Designing a minibinder against an alphaproteobacterial tRNA methyltransferase

The target was tRNA (cytidine(34)-2'-O)-methyltransferase from Alphaproteobacteria, or possibly one domain of it: MSGAVPLLRLALYQPDIPQNTGTMLRMCACFGVAAEIIEPAGFPVSDRAFRRAGMDYLDEVMINRHDSWRRFEEWRQAAGNPRLVLTTTRGAIPHVDFRFQPGDIVMVGRESAGVPEDVHAAADARIVVPIRPGLRSINVAVTAAMVVGEGLRQLQGFTVPGAPAVVNG

The starting binder was a 64-residue design with two helices: RLDDLKSEEDEKLYEKRLKKTKKEQKKVSKEMEKNGLTEEVNKKFLKIHKAFLKFVEENGLKGV

A model of the two together, with the target as the first chain:
């Protein structure tokens, strides 16, 4: 496993809540996941703004910013068409039933509005974190963590160079 | 830059509104840099973004 090439990427579609974005970027830094920011965001995404807001993990994360959905799609094509795996409740299978591949891009939508229909249709796969019937949806950052966690579990991505070995379960 | 919009008139309307939204966001960003990511700052950003999304929807500008 290479520490330079991410096993997974997390795409944030037009992120609209700074706290959730900060949480997801911190997760990406901690697990060596590359973050793909698809603009326009609902707040200015910058190292200075997050550093002053206490998001000091930004120096540790690979962040690529894409000026629009189209620019992200162009980047994805140029990168060899890594799969786009959308977290959504519509047309989705449980995240634990999806077979992740190295290079997959997990995408989360806007907290307030999800993704537009054409973005939904463009995904190569659609997955959901199942919750008990009758309950409201979970926070987008929690969804991202559960999906990225399952993807890294399948890809054995929790063996980070320099991390302590797990000696018992 | 309106890669996902359907007409030149829609592109201009979208960009004009986005420019206004970015100016509003910049004002809140100065507060965030000074005071941190407070609940009040978070509410202000969300209000601005929801207004932008409402404008996009009401004017048929659902580009991505």
């Amino acid at each position: 496993m290479s520490g330079a090439v991410p096993l997974l990427r997390l795409a944030l579609y037009q992120p609209d809540i700074p706290q959730n974005t900060g949480t997801m970027l911190r997760m990406c830094a901690c697990f060596g996941v590359a973050a793909e920011i698809i603009e326009p965001a609902g707040f200015p995404v910058s190292d200075r703004a997050f550093r002053r807001a206490g998001m000091d993990y930004l120096d540790e994360v690979m962040i690529n910013r894409h000026d629009s959905w189209r620019r992200f799609e162009e980047w994805r094509q140029a990168a060899g068409n890594p799969r786009l795996v959308l977290t959504t409740t519509r047309g989705a299978i449980p995240h634990v039933d999806f077979r992740f591949q190295p290079g997959d891009i997990v995408m989360v939508g806007r907290e307030s509005a999800g993704v537009p229909e054409d973005v939904h249709a463009a995904a190569d796969a659609r997955i959901v974190v199942p919750i008990r019937p009758g309950l409201r949806s979970i926070n987008v950052a929690v969804t991202a963590a559960m999906v990225v966690g399952e993807g890294l579990r399948q890809l054995q991505g929790f063996t980070v160079p320099g991390a302590p070995a797990v000696v018992n379960g | 830059r309106l890669d996902d919009l359907k007409s030149e008139e829609d592109e201009k309307l979208y960009e004009k509104r986005l420019k206004k939204t970015k100016k509003e966001q910049k004002k809140v960003s100065k507060e965030m840099e000074k005071n941190g990511l407070t609940e009040e700052v978070n509410k202000k950003f969300l209000k601005i973004h929801k207004a932008f999304l409402k404008f996009v929807e009401e004017n048929g500008l659902k580009g991505v």

The site centred on the target's P40–P44 loop and the neighbouring D16, P18 and Q19, with A49, R110 and other charged residues around the edges. Prolines and exposed backbone made up much of this surface. The binder's first helix lay along the loop through L18, Q25 and S29, its connecting turn presented L37, and its second helix contributed F45, H49, F52 and L53. All structures and binding outcomes here were computed, not measured. Each round edited the parent, meaning the best design up to that point.

1. Y14W, in the binder's first helix, was predicted to be harmless, leaving binding about the same. The tyrosine had only grazed target P40, whereas the larger indole rested against it. That extra contact brought no evident advantage, and the parent stayed.

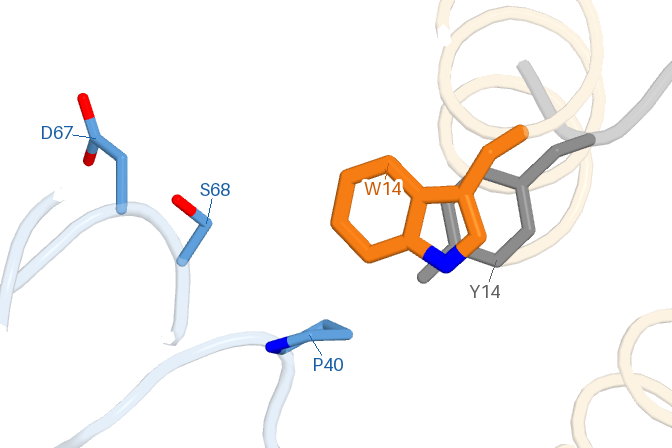
Y14W near target P40, D67 and S68, with the old side chain in gray, the new one in orange and target residues in blue. These views use one predicted model apiece and draw its polar contacts as dashes; the discussion ignores those that don't recur across predictions.

2. With L18D and G63S, predicted affinity decreased sharply, and both edits were dropped. Binder L18 had lain against target P40, while G63 in the tail had no steady partner. The variant could not be placed with confidence. Burying a carboxylate against a proline ring is a plausible cause, although losing the tail glycine's flexibility could also have mattered.

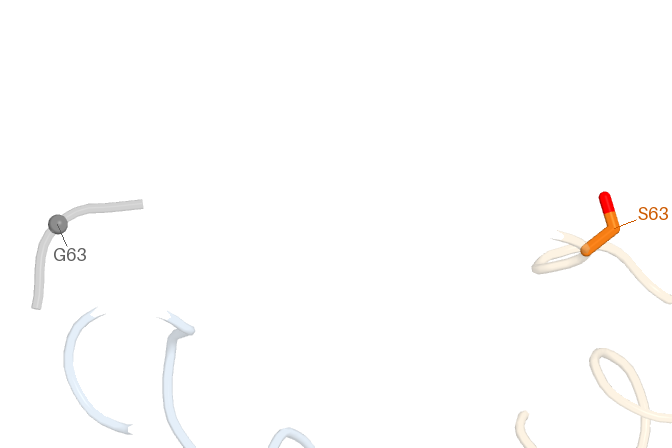
G63S, with the variant laid onto the parent's pose and no target residue close enough to draw.

3. Q25Y, S29E, N42E and V64I together were predicted to impair binding, so the parent was retained. Binder Q25 had hydrogen-bonded to the backbone of target A41 and G42, and S29 had sat against P44. Binder N42 had skimmed target I17–Q19, and V64 had no lasting contact. No reliable pose emerged. Tyrosine would struggle to mimic the glutamine's amide, and the new glutamates brought charge near nonpolar surface, but these effects could not be separated.

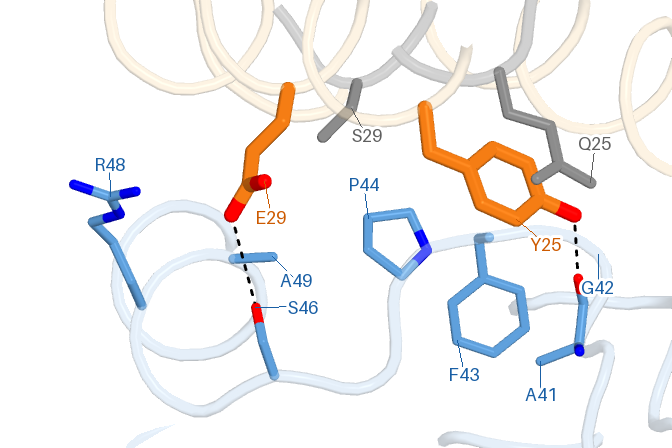
Q25Y and S29E beside target A41–P44, S46, R48 and A49.

4. V64I alone left predicted affinity essentially unchanged and was not kept. The slightly larger terminal residue just brushed target S68. Its neutrality suggested that the previous round's loss came from among the other three edits.

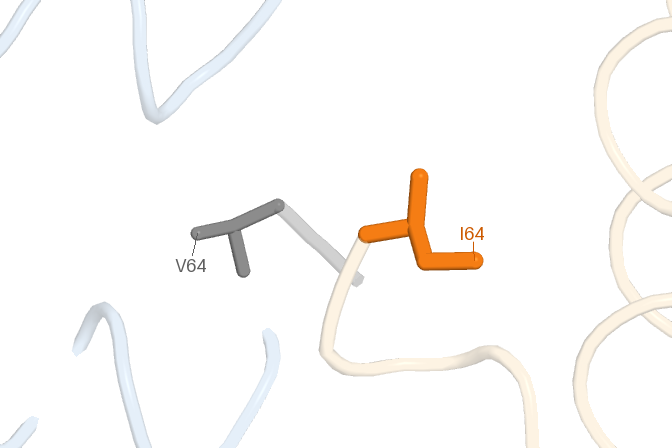
V64I, with the parent laid onto the new pose and no target residue close enough to draw.

5. The R1Y and S29D variant was expected to be a weaker binder and was set aside. Binder R1 had made no steady contact, whereas S29 had adjoined target P44, and the new pose was uncertain. As in round 3, an acid at 29 accompanied a loss, perhaps because charge suits that proline poorly. Neither round tested it alone.

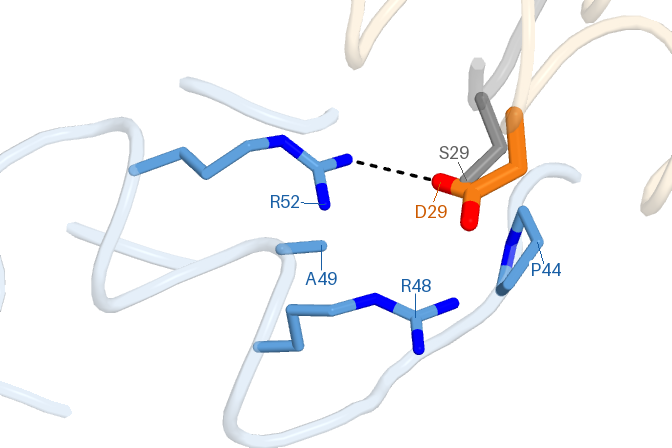
S29D near target P44, R48, A49 and R52.

6. E33R was predicted to make little difference, and the parent stood. The glutamate had formed a salt bridge with target R48 and leaned on R52. The arginine lay against target A49 instead, while binder L46 picked up target D16. Since reversing the charge was tolerated, the original salt bridge was probably dispensable.

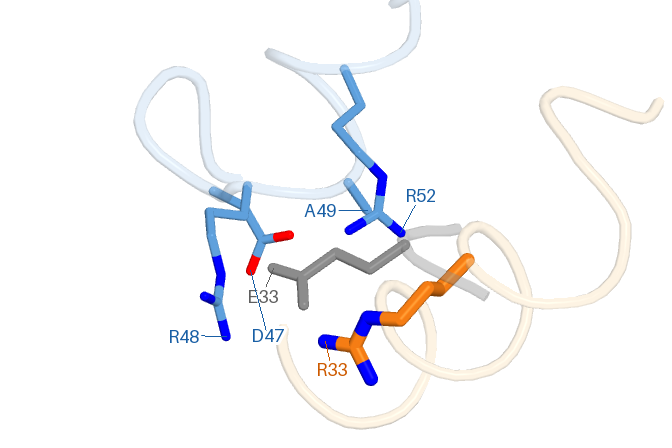
E33R among target D47, R48, A49 and R52.

7. L53Y was predicted to improve binding greatly, and this variant became the parent. The leucine had contacted target R110, and the tyrosine kept that contact while reaching A113. Nearby, binder H49 exchanged simple contact with target D16 for a hydrogen bond and met Q14, while binder L46 settled against D16. An aromatic ring offers a broad face to arginine, and its hydroxyl suits polar surroundings, so tyrosine probably seated the second helix better.

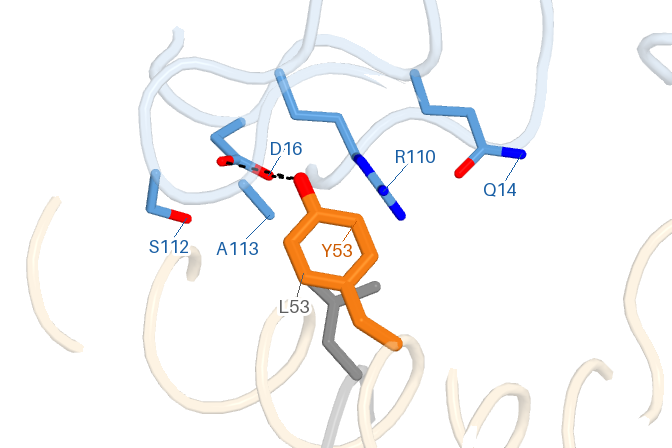
L53Y near target Q14, D16, R110, S112 and A113.

8. For Y14I with L37V, predicted affinity held about level, and neither was adopted. Binder position 14 lost its faint contact with target P40. In the turn, valine met target Q19 and M55 where leucine had met P18 and A53. Binder M32 gained contact with P18, and binder E33 switched its salt bridge from target R48 to R52. The turn seemed able to accommodate a smaller aliphatic residue by repacking.

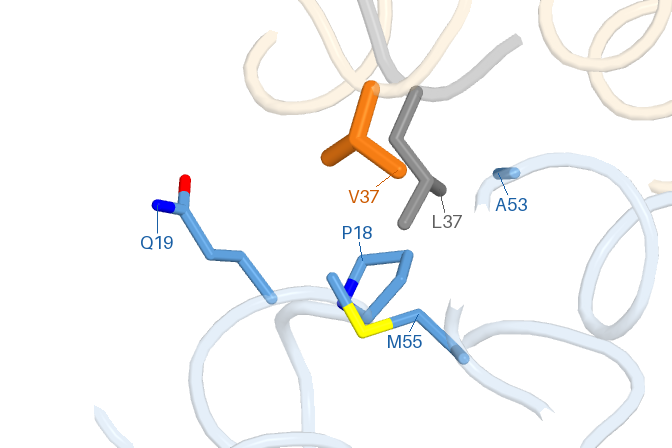
L37V beside target P18, Q19, A53 and M55.

9. E33F, L37W, N42F and F45D were predicted to be very harmful as a set and were discarded. Binder F45 had covered target P18, F43 and P44, with L37 also against P18, N42 close by and E33 paired with R48. The variant had no dependable pose. Aspartate on that hydrophobic patch was an obvious suspect, though the three new aromatics could also have crowded the interface.

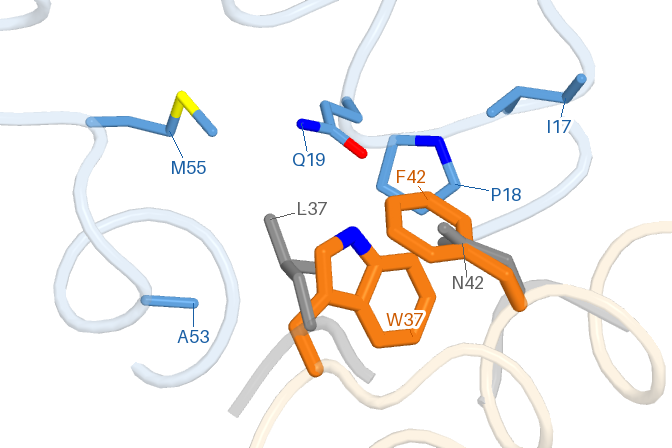
L37W and N42F near target I17, P18, Q19, A53 and M55, with the variant laid onto the parent's pose.

10. Combining Q25F, F45Y, K50M and E57K gave a much weaker predicted binder, which was not pursued. Its placement was uncertain. Phenylalanine could not supply binder Q25's hydrogen bonds to the backbone of target A41 and G42, and Y45 added a hydroxyl where F45 had faced nonpolar residues. Binder K50 had scarcely reached target S112 and E57 had no steady partner, making the first two edits the likelier causes.

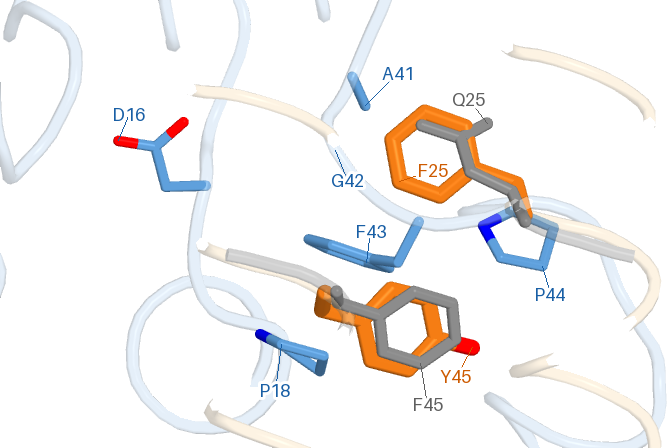
Q25F and F45Y near target D16, P18 and A41–P44, with the variant laid onto the parent's pose.

11. Predicted affinity fell steeply with L18H, M32L, K50R and Y53F, so the parent remained. Binder L18 had rested on target P40, M32 on A49 and Y53 on R110 and A113, with K50 at the fringe near S112. No convincing arrangement replaced these contacts. A more polar residue at 18 or the missing hydroxyl at 53 might have contributed, but neither was isolated.

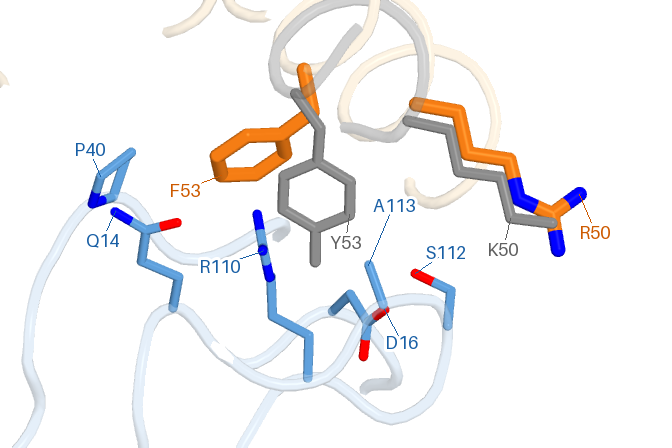
Y53F and K50R near target Q14, D16, R110, S112 and A113.

12. E11M, F45I, V56T and K62E together were predicted to improve binding, and all four were carried forward. Binder M11 lay against target R70, where the glutamate had found no steady partner. I45 kept target P18 and met G42, giving up F43 and P44. Binder E62 contacted target P116, whereas the lysine had grazed D118, and position 56 remained unengaged. Binder S7 and Y14 gained hydrogen bonds to target R70 and Q14 respectively, while binder Q25 lost its bond to G42 and E33 its salt bridge. The binder seemed to have resettled with more of its first helix engaged, though no single edit could be credited.

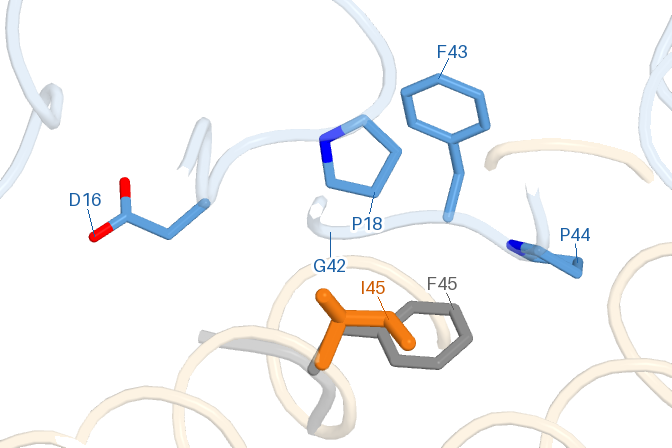
F45I beside target D16, P18, G42, F43 and P44.

13. Y14D, L18N, K22R and Y53R were predicted to impair binding severely and were rejected. In this parent, binder Y14 had hydrogen-bonded to target Q14 and the E39 backbone, L18 had touched E39, P40 and D67, and K22 had formed a salt bridge with D67. Binder Y53 had hydrogen-bonded to target D16 and the Q14 backbone while lying against R110. The variant lacked a credible pose. It gave up much ring and aliphatic surface, and arginine at 53 may have been repelled by target R110.

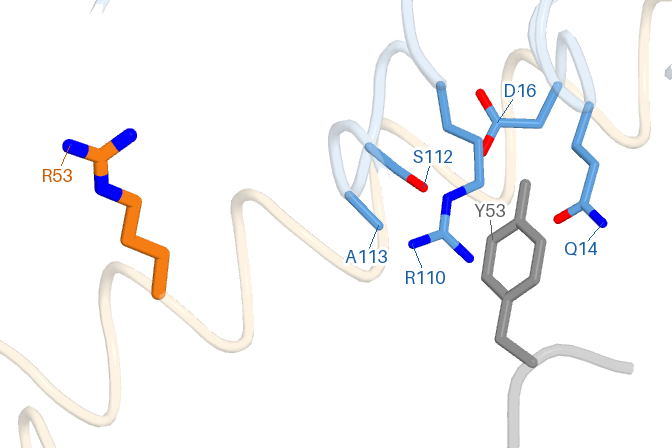
Y53R near target Q14, D16, R110, S112 and A113, with the variant laid onto the parent's pose.

14. The R1P and E33R variant was expected to be a stronger binder and became the parent. Binder position 1 made no steady contact in either form. E33 had only skimmed target A49 and R52, but R33 lay along D47, A49 and F50 and formed a salt bridge with D47. Binder L37 also gained target F43. The arginine offered the more visible explanation, yet it had been neutral in round 6. Its value may have depended on the intervening edits, or P1 may have contributed.

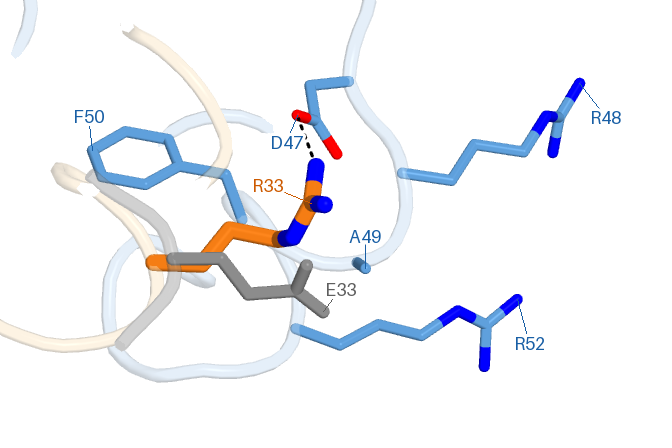
E33R among target D47, R48, A49, F50 and R52.

15. N42T alone caused a large decrease in predicted affinity and was dropped. The asparagine had lightly touched target D16–Q19, while threonine brushed only Q19. Farther away, binder M11, Y14 and L18 lost target R70, S68 and D67 respectively, although binder Q25, M32 and H49 gained contacts. The local change hardly explained so large an effect. A beta-branched residue may have disturbed the second helix and shifted the whole binder.

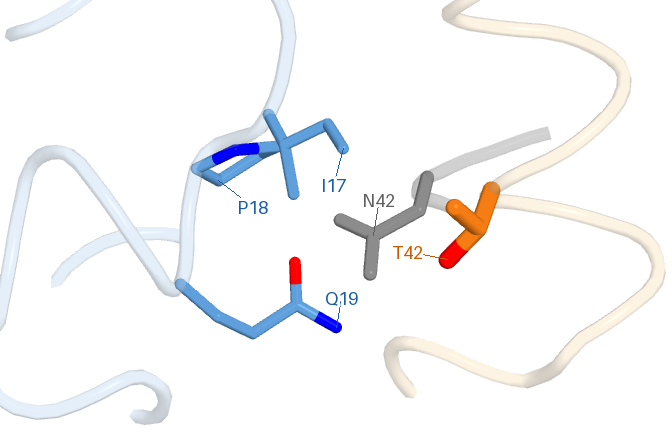
N42T beside target I17, P18 and Q19.

16. E62D with V64I was predicted to be strongly harmful, and the parent was kept. Binder D62 sat closer against target P116, and I64 retained the backbone hydrogen bond to target W69 while adding another to R70. Elsewhere, binder K22, M32 and L37 lost contact with target E39, F50 and F43 respectively. The tail's own contacts did not explain the loss, but it may have tightened at the expense of the main interface. V64I had been harmless only on an earlier parent, so neither edit could be excused.

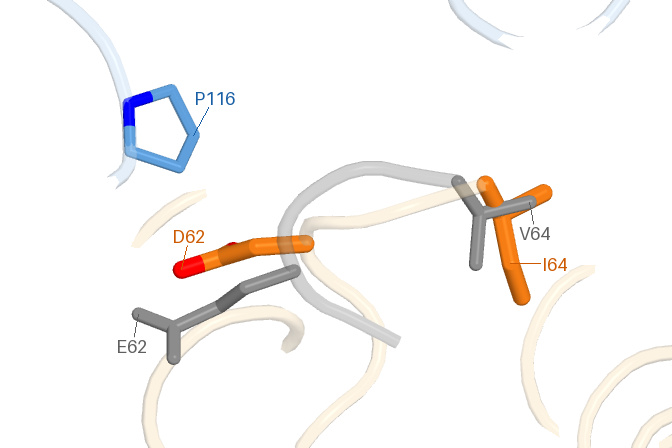
V64I and E62D, with target P116.

17. With T21V, Q25S, L46N and E62N, the design was expected to be a far weaker binder and went no further. Binder T21 had contacted target P40, Q25 had hydrogen-bonded to the A41 backbone, L46 had lain against D16, and E62 had grazed P116 and D118. The new pose was unreliable. Serine was probably too short to replace the glutamine, and asparagine offered less nonpolar surface than leucine, but the cause remained unresolved.

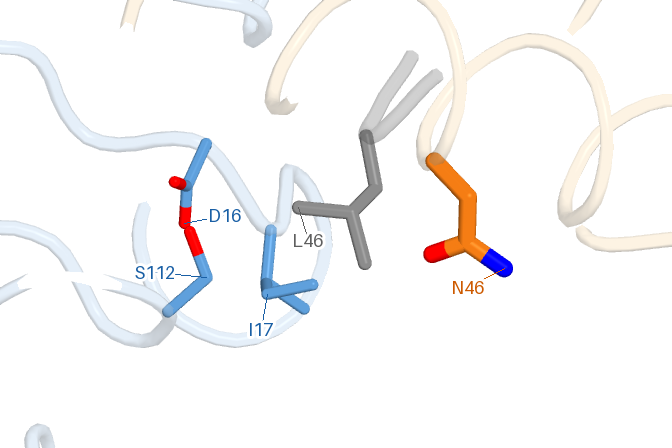
L46N near target D16, I17 and S112, with the variant laid onto the parent's pose.

18. L18F, L37F, H49R and Y53S together lowered predicted affinity greatly, leaving the parent in place. Binder L18 had fitted against target P40 and D67, and L37 against P18, Q19, F43 and F50. Binder H49 had sat among target D16, P40 and A41, hydrogen-bonding to the G42 backbone. No trustworthy pose was found. The three larger side chains may have overfilled their spaces, while serine lacked Y53's reach to target Q14, D16 and R110.

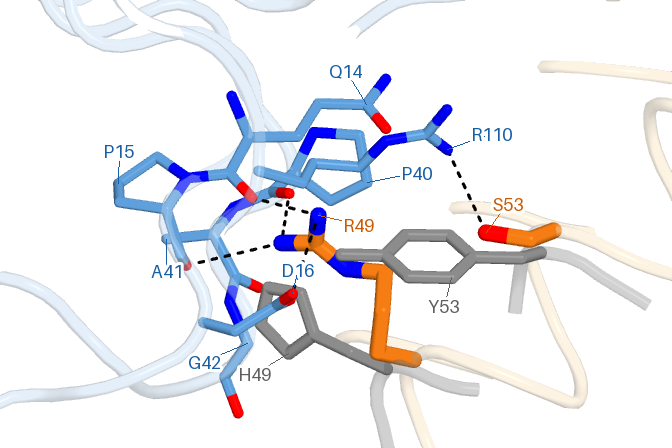
H49R and Y53S near target Q14–D16, P40–G42 and R110, with the variant laid onto the parent's pose.

The best design came from round 14 and carried R1P, E11M, E33R, F45I, L53Y, V56T and K62E. It had a confidently modelled interface and was expected to be a much stronger binder than the start: PLDDLKSEEDMKLYEKRLKKTKKEQKKVSKEMRKNGLTEEVNKKILKIHKAFYKFTEENGLEGV

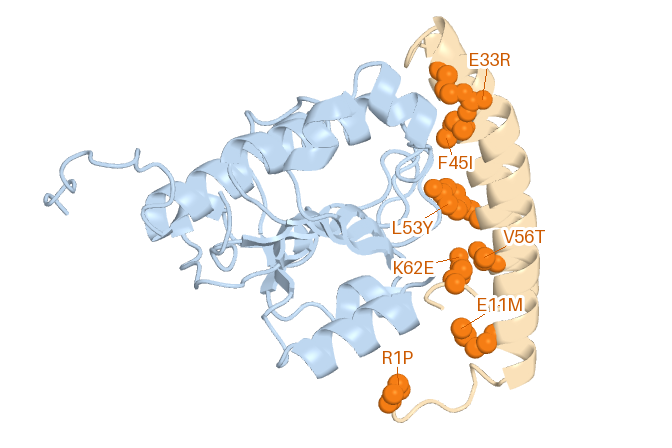
The final complex, with the target in pale blue, the binder in pale orange and side chains that differ from the start as orange spheres.

The predictions favored nonpolar cover for this target's prolines, with well-placed polar groups alongside. Binder L18, T21 and F52 covered target P40, while M32, L37 and I45 gathered around P18. The clearest single gain was tyrosine at binder position 53, which in the final model lay against target R110 and hydrogen-bonded to D16 and the Q14 backbone. Binder Q25 and H49 supplied hydrogen bonds to the backbone of target A41 and G42. At the edges, the favored design placed M11 against target R70 and paired binder E15, K22 and R33 with target R71, D67 and D47 respectively.

The predictions argued directly against threonine in place of binder N42, and against combining E62D with V64I. More tentatively, because the edits came in groups, they disfavored replacing L18, Q25 or Y53, putting acids at 29 or 45, and placing aromatics at 37. Extra contacts at position 14 or in the tail were not enough by themselves to raise predicted affinity.